The target is a polyhydroxyalkanoic acid system protein from Cellvibrionaceae, or possibly one domain of it: MKEVRVRRQHQLGQQACLEIADKITDGLINRIGGSKSVDGNTIHYKHISGSKGELVATDSALEINVKLGLLVRSLGKTIEQEINEACDKHLG

The starting design is an 87-residue helical minibinder: SDEILERLERLERRLGSVEVRDQLRSYRNILEAQALKAQGEKPKPKKAKGEEAENRYLLEIMQNWSPAQQAEFRSFLLKFVEWAEQQ

Modelled complex:
């Protein structure tokens, strides 16, 4: 599995979604490291594993795409589960 | 003396998920290769069907890491092991 894609619908609006995406990304950085940069309504995430993430906040959805690095290539299903759990925690 | 290696080995035996066990084995192989490199020895590929090419490729990538990148990888592994021990 080279890529994980998660889309979660919400009724919160873009700004609230972006704040949640920022919290999700900060939690990930605290948990396993990495760095982020924010570009409008998109948060970019990079990790030493070679993984790159993109969290796009819209008025009605949070769209998360992660291209898995080689050091975590075998963990696709596990990473997808962790992303869904983070979305459950923050989006309800 | 390498506590992370021991924890990875115990997790590999305990955990039922093939996906996570395969990843734990790859991490252990990388750490063992780093230890051999620090002693001036050249690591040998592990004998594993299907996974041998992947492990060799990971070892080649690791050989190009700076000491800071290697330390960052070990920090990642500690956090990963702590997570896995709670599963």
């Amino acid at each position: 599995m080279k890529e994980v894609r998660v889309r979660r619908q919400h009724q919160l609006g873009q700004q609230a979604c972006l704040e949640i995406a920022d919290k999700i990304t900060d939690g990930l950085i605290n948990r396993i490291g990495g760095s982020k940069s924010v570009d409008g309504n998109t948060i970019h995430y990079k990790h030493i594993s070679g993984s790159k993430g993109e969290l796009v906040a819209t008025d009605s959805a949070l769209e998360i795409n992660v291209k898995l690095g080689l050091l975590v290539r075998s963990l696709g299903k596990t990473i997808e589960q962790e992303i869904n759990e983070a979305c459950d925690k923050h989006l309800g | 003396s390498d506590e992370i290696l021991e924890r990875l080995e115990r997790l590999e035996r305990r955990l039922g998920s093939v996906e996570v066990r395969d990843q734990l084995r790859s991490y252990r192989n990388i750490l063992e290769a780093q230890a051999l490199k620090a002693q001036g020895e050249k690591p040998k590929p592990k004998k594993a069907k299907g996974e041998e090419a992947e492990n060799r490729y990971l070892l080649e990538i690791m050989q190009n890491w700076s000491p800071a990148q290697q330390a960052e990888f070990r920090s990642f592994l500690l956090k990963f092991v702590e997570w896995a021990e709670q599963q």

The site centers on the target's loop from L70 to L75 and the helix that follows, with I32, H47 and I48 alongside. The binder meets it with helices 2, 3 and 4. All structures and binding outcomes here are computer predictions, not measurements.

Is the binder predicted to be weaker or stronger with V20→E and W83→Q? V20 grazes the target's L75 and T78, while W83, in helix 4, rests on T78 and hydrogen-bonds to E82. Weaker, and the model cannot place it reliably. Burying a charge near L75 or losing the broad tryptophan ring could be responsible.

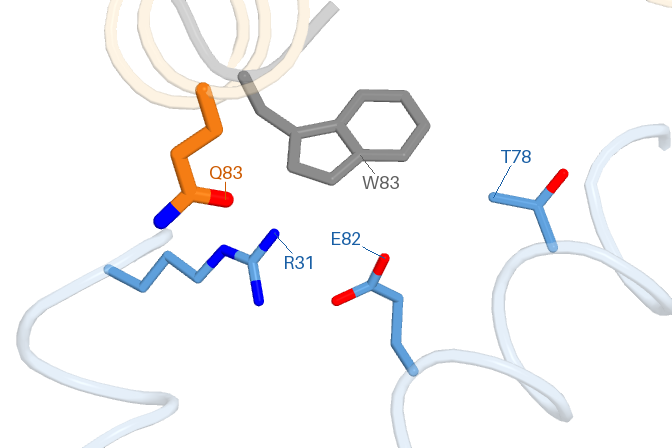
W83→Q near the target's R31, T78 and E82, with the variant overlaid on the earlier pose (old side chain gray, new orange, target blue). The close-ups each come from a single predicted structure, whose polar contacts are dashed; the discussion ignores those that don't recur across predictions.

Could Y27→R and Y57→K cost the binder some predicted grip? Y27, in helix 2, lies against the target's L71 and hydrogen-bonds to its backbone; Y57, in helix 3, covers L70. Yes, the grip loosens, and no dependable pose emerges. Long, positive side chains may be poor partners for these leucines, though either edit could be to blame.

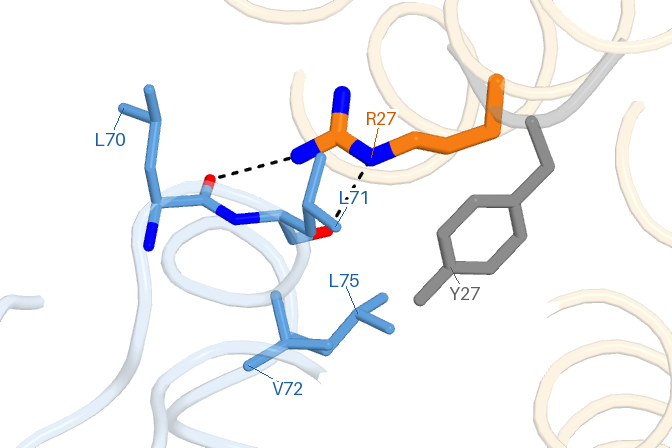
Y27→R with the target's L70, L71, V72 and L75.

Where does S26→K stand against the running best in predicted binding? S26, in helix 2, has no lasting contact with the target. The variant comes out ahead and becomes the running best. Lysine reaches far enough to hydrogen-bond to the target's S74, which probably explains the gain, even as the binder's E54 loses its salt bridge to R73.

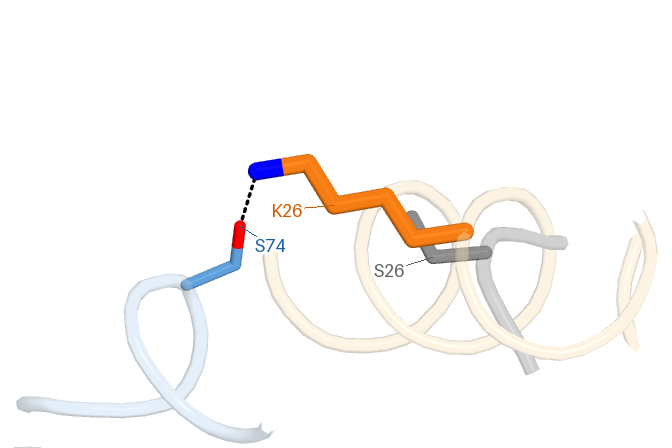
S26→K with the target's S74.

Up, down or flat: predicted binding after K37→I and L58→S? K37 is clear of the target, while L58, in helix 3, presses on its L70 and L71. Up sharply, so both edits are carried forward. I37 stays clear and S58 only brushes the leucines, but the binder's E54 now packs against L70 and its F73 against I48. A smaller residue at 58 may let the surfaces settle together, although I37 could contribute indirectly.

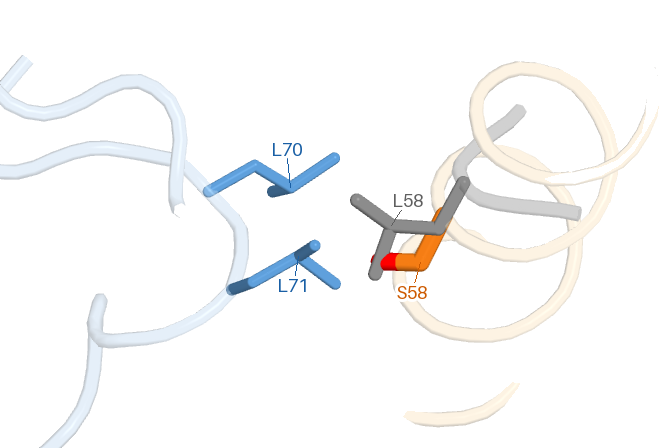
L58→S with the target's L70 and L71.

Would E12→N and K26→H make predicted binding worse or better? E12, in helix 1, is off the interface, and K26 hydrogen-bonds to the target's S74. Much worse. N12 makes no contact either, and H26 merely skims L70. The missing S74 bond is a plausible cause, though the edits are not tested separately.

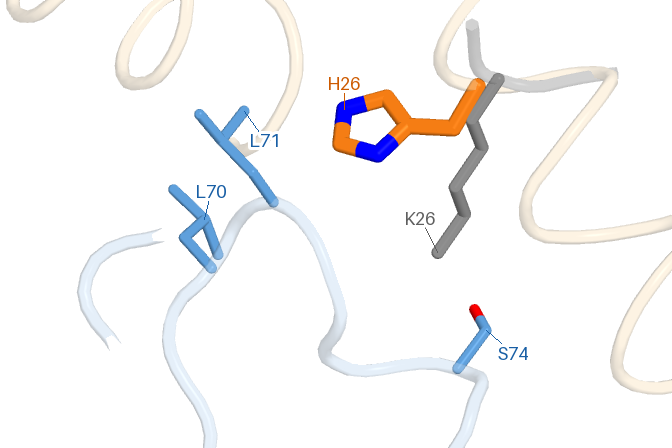
K26→H with the target's L70, L71 and S74.

Does the model make the binder weaker or stronger with S17→R and Q70→L? Neither S17, in a loop, nor Q70, in helix 4, steadily touches the target. Far weaker. R17 grazes the target's T78 and Q81, and the new leucine touches nothing. The binder's E19 loses its bond to the K77 backbone, and the packing gained by E54 and F73 disappears, suggesting a shift in how the binder sits.

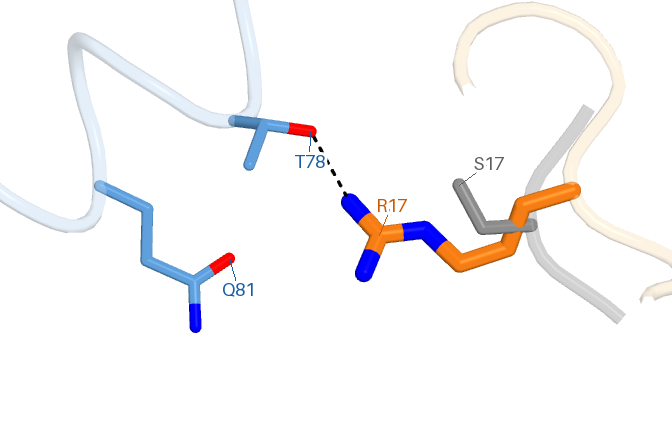
S17→R with the target's T78 and Q81.

Could F73→L loosen the predicted grip? F73, in helix 4, contacts the target's I48 and L71. Yes, badly, leaving no trustworthy pose. Leucine is hydrophobic too, so spanning these residues seems to require the size or flat shape of the ring.

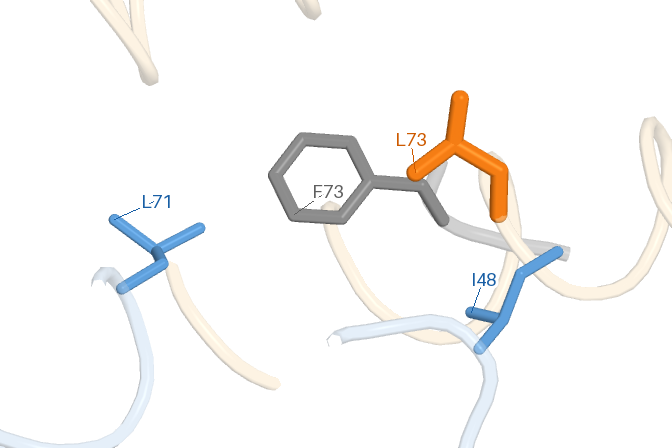
F73→L with the target's I48 and L71.

How does a variant with E19→D and D22→V compare in predicted binding? In helix 2, E19 lies along the target's S74, L75 and K77, hydrogen-bonding to the backbone of K77 and T78 and to T78's side chain. D22 just reaches S74. The variant falls far behind. V22 packs against S74, but D19 retains only the T78 bonds. Aspartate has the same charge and is a carbon shorter, so reach may be the problem.

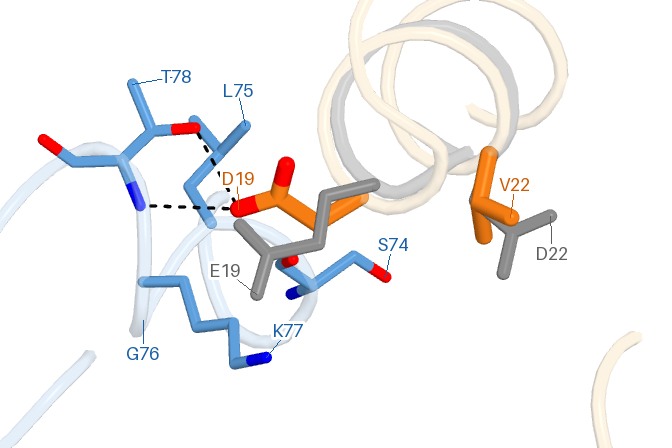
E19→D and D22→V with the target's S74 through T78.

Does predicted binding go up, go down or stay flat after Q23→K? Q23, in helix 2, nestles against the target's V72, S74 and L75 and hydrogen-bonds to the backbone of L71 and S74. It drops steeply, with no convincing pose. Glutamine's neutral amide can both donate and accept hydrogen bonds; lysine only donates, and probably brings its charge into too snug a space.

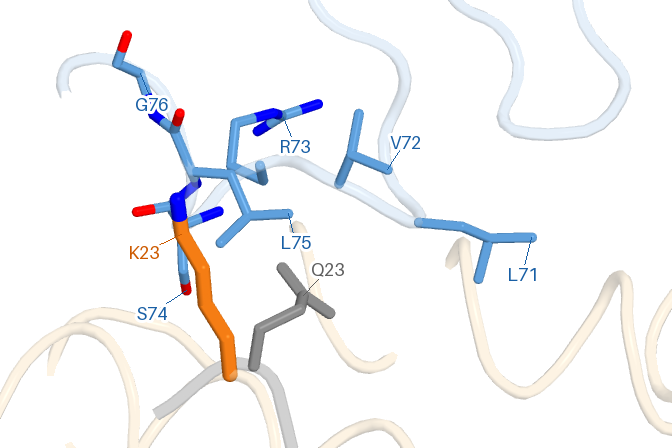
Q23→K with the target's L71 through G76, the variant overlaid on the earlier pose.

Should we expect worse or better binding from K26→F and I61→K? K26 bonds to the target's S74, and I61, in helix 3, lightly touches L70. Much worse, and the model finds no reliable placement. Phenylalanine cannot make lysine's hydrogen bond, and K61 would put a charge near a leucine; either might matter.

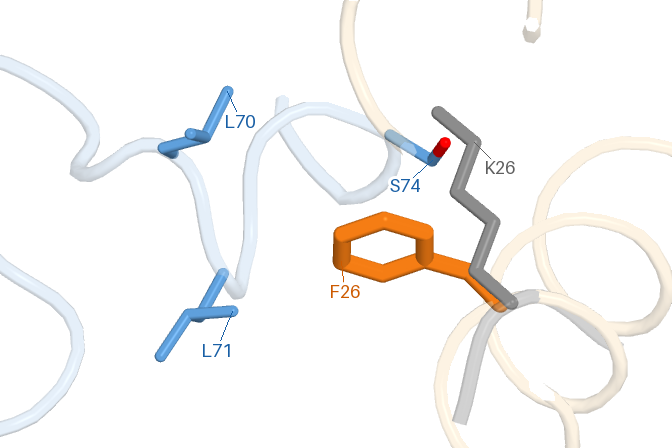
K26→F with the target's L70, L71 and S74, the variant overlaid on the earlier pose.

Weaker or stronger, by prediction, with E54→Y and F76→Q? E54, in helix 3, rests on the target's L70 and here again shows a salt bridge to R73. F76, in helix 4, packs against I32, H47 and V72. Much weaker. Y54 covers L70 and L71 and bonds to the L71 backbone, while Q76 bonds to H47 and the I48 backbone. But the binder's Q23 and Y27 lose backbone bonds to the target's loop. The new contacts apparently cannot make up for those and for F76's hydrophobic packing.

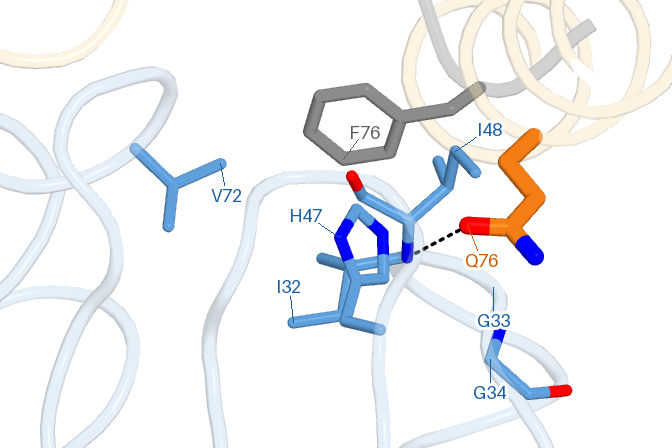
F76→Q with the target's I32, G33, G34, H47, I48 and V72.

Might Y57→F and F73→K cost the binder some modelled grip? Y57 sits on the target's L70, and F73 spans I48 and L71. Yes, a great deal, and the pose becomes uncertain. F57 keeps its ring, so the likelier culprit is the charge at 73, where even leucine fared poorly.

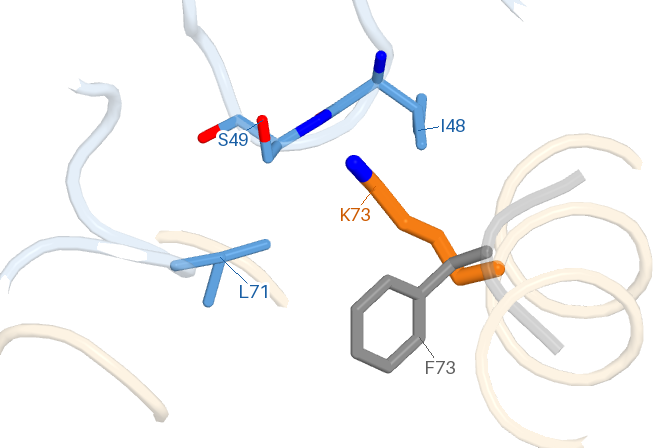
F73→K with the target's I48, S49 and L71, the variant overlaid on the earlier pose.

Where does E19→I leave predicted binding relative to the running best? E19 hydrogen-bonds to the target's K77 and T78, at the start of a helix. Far behind. I19 only packs against S74, and the binder's Q23 loses part of its hold on the loop, despite a few new contacts elsewhere. Exposed backbone NH groups at a helix start welcome a carboxylate, and isoleucine has nothing to accept their hydrogen bonds.

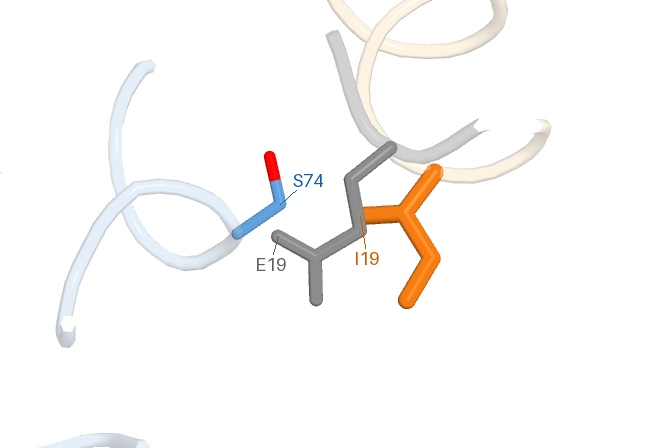
E19→I with the target's S74, the old binder overlaid on the new pose.

Up, down or flat: computed binding after E54→M and K79→I? E54 contacts the target's L70 and R73, while K79, in helix 4, brushes R31. Well down. I79 packs against R31 and I32, but M54 leaves the interface, and the binder's Q23 loses its V72 contact and S74 backbone bond. Extra packing at the edge seems a poor trade for losses along the loop.

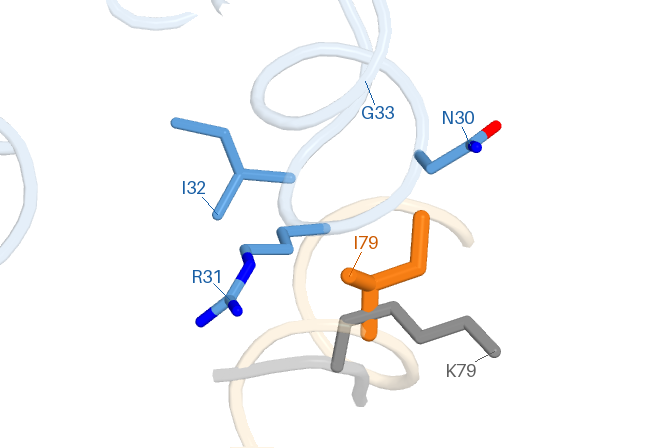
K79→I with the target's N30, R31, I32 and G33.

Would E72→R make the modelled binding worse or better? E72, in helix 4, leans on the target's I48. Much worse. R72 hardly reaches I48, and the neighboring F73 loses it too. The longer, oppositely charged side chain may unseat this part of the helix, though the contacts do not show how.

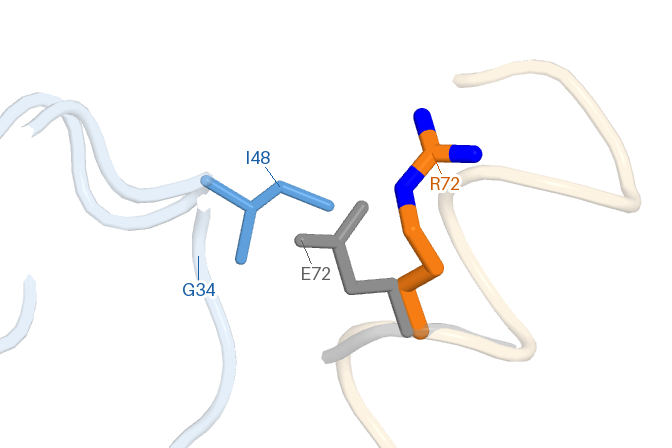
E72→R with the target's G34 and I48.

Is the binder expected to be weaker or stronger with E19→Q and F76→P? E19 bonds to the target's K77 and T78, and F76 lies against I32, H47 and V72. Far weaker, with no credible pose. Glutamine removes the charge at 19, while proline removes a ring and probably distorts helix 4. Their effects cannot be separated.

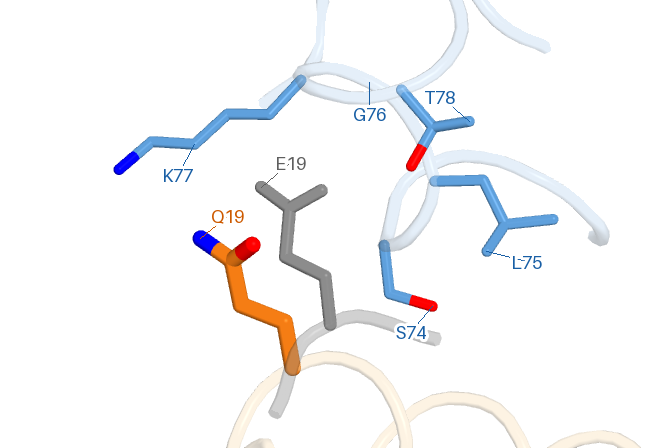
E19→Q with the target's S74 through T78.

Could K26→F and S58→Y weaken the predicted grip? K26 bonds to the target's S74, and S58 skims L70 and L71. Yes, greatly. F26 packs against L71 and Y58 against L70, yet the S74 bond goes, as do E54's packing on L70 and F73's on I48. Those last contacts arrived with S58, which fits the idea that bulk here holds the surfaces apart.

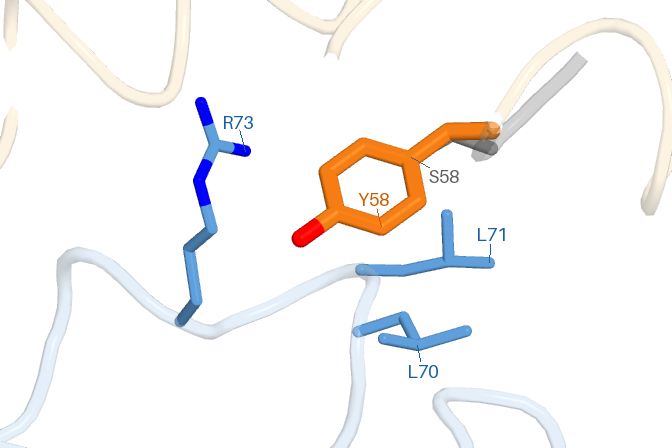
S58→Y with the target's L70, L71 and R73.

Where does the model place L24→A and Y57→D relative to the running best? L24, in helix 2, has no steady target contact, and Y57 covers the target's L70. Ahead, so both edits are kept. A24 remains off the interface and D57 scarcely touches L70. The contacts do not explain the gain, but they suggest that a ring at 57 is dispensable.

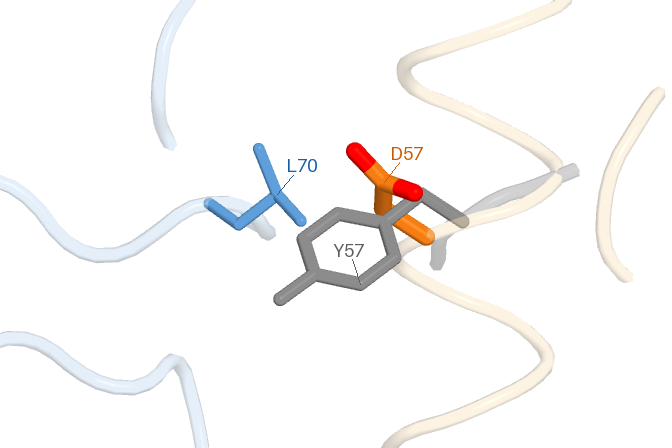
Y57→D with the target's L70.

The best design overall carries L24→A, S26→K, K37→I, Y57→D and L58→S. It has a confidently modelled interface and is predicted to bind far better than the start: SDEILERLERLERRLGSVEVRDQARKYRNILEAQALIAQGEKPKPKKAKGEEAENRDSLEIMQNWSPAQQAEFRSFLLKFVEWAEQQ

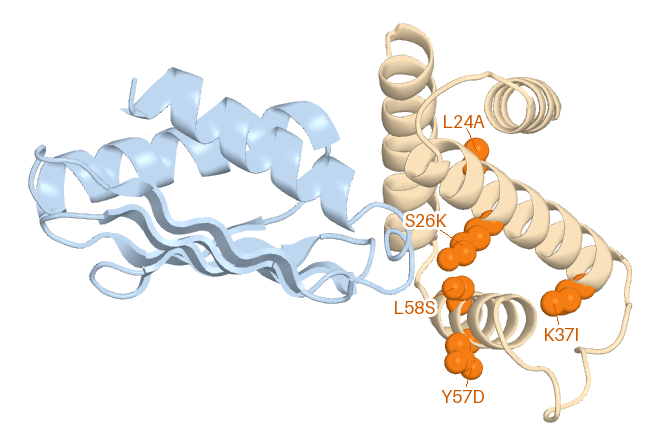
The final complex, target pale blue and binder pale orange, with side chains that differ from the start as orange spheres.

For this target, the predictions favor precise polar contacts from helix 2: a glutamate at 19 to cap the target's helix at K77 and T78, a glutamine at 23 for the loop's backbone, and a lysine at 26 to reach S74. Beside these they favor aromatic packing, most clearly the binder's F73 across the target's I48 and L71. With less direct evidence, they support keeping Y27 on L71, F76 on I32, H47 and V72, and W83 on T78. Around the target's L70, the best model keeps E54 and uses small polar side chains at 57 and 58.

The changes to avoid, on these predictions, are shortening or neutralizing E19, placing a positive charge at 23, 72 or 73, shrinking F73, and adding bulk at 26 or 58. Above all, the models disfavor gaining peripheral contacts at the expense of the hydrogen bonds to the target's loop.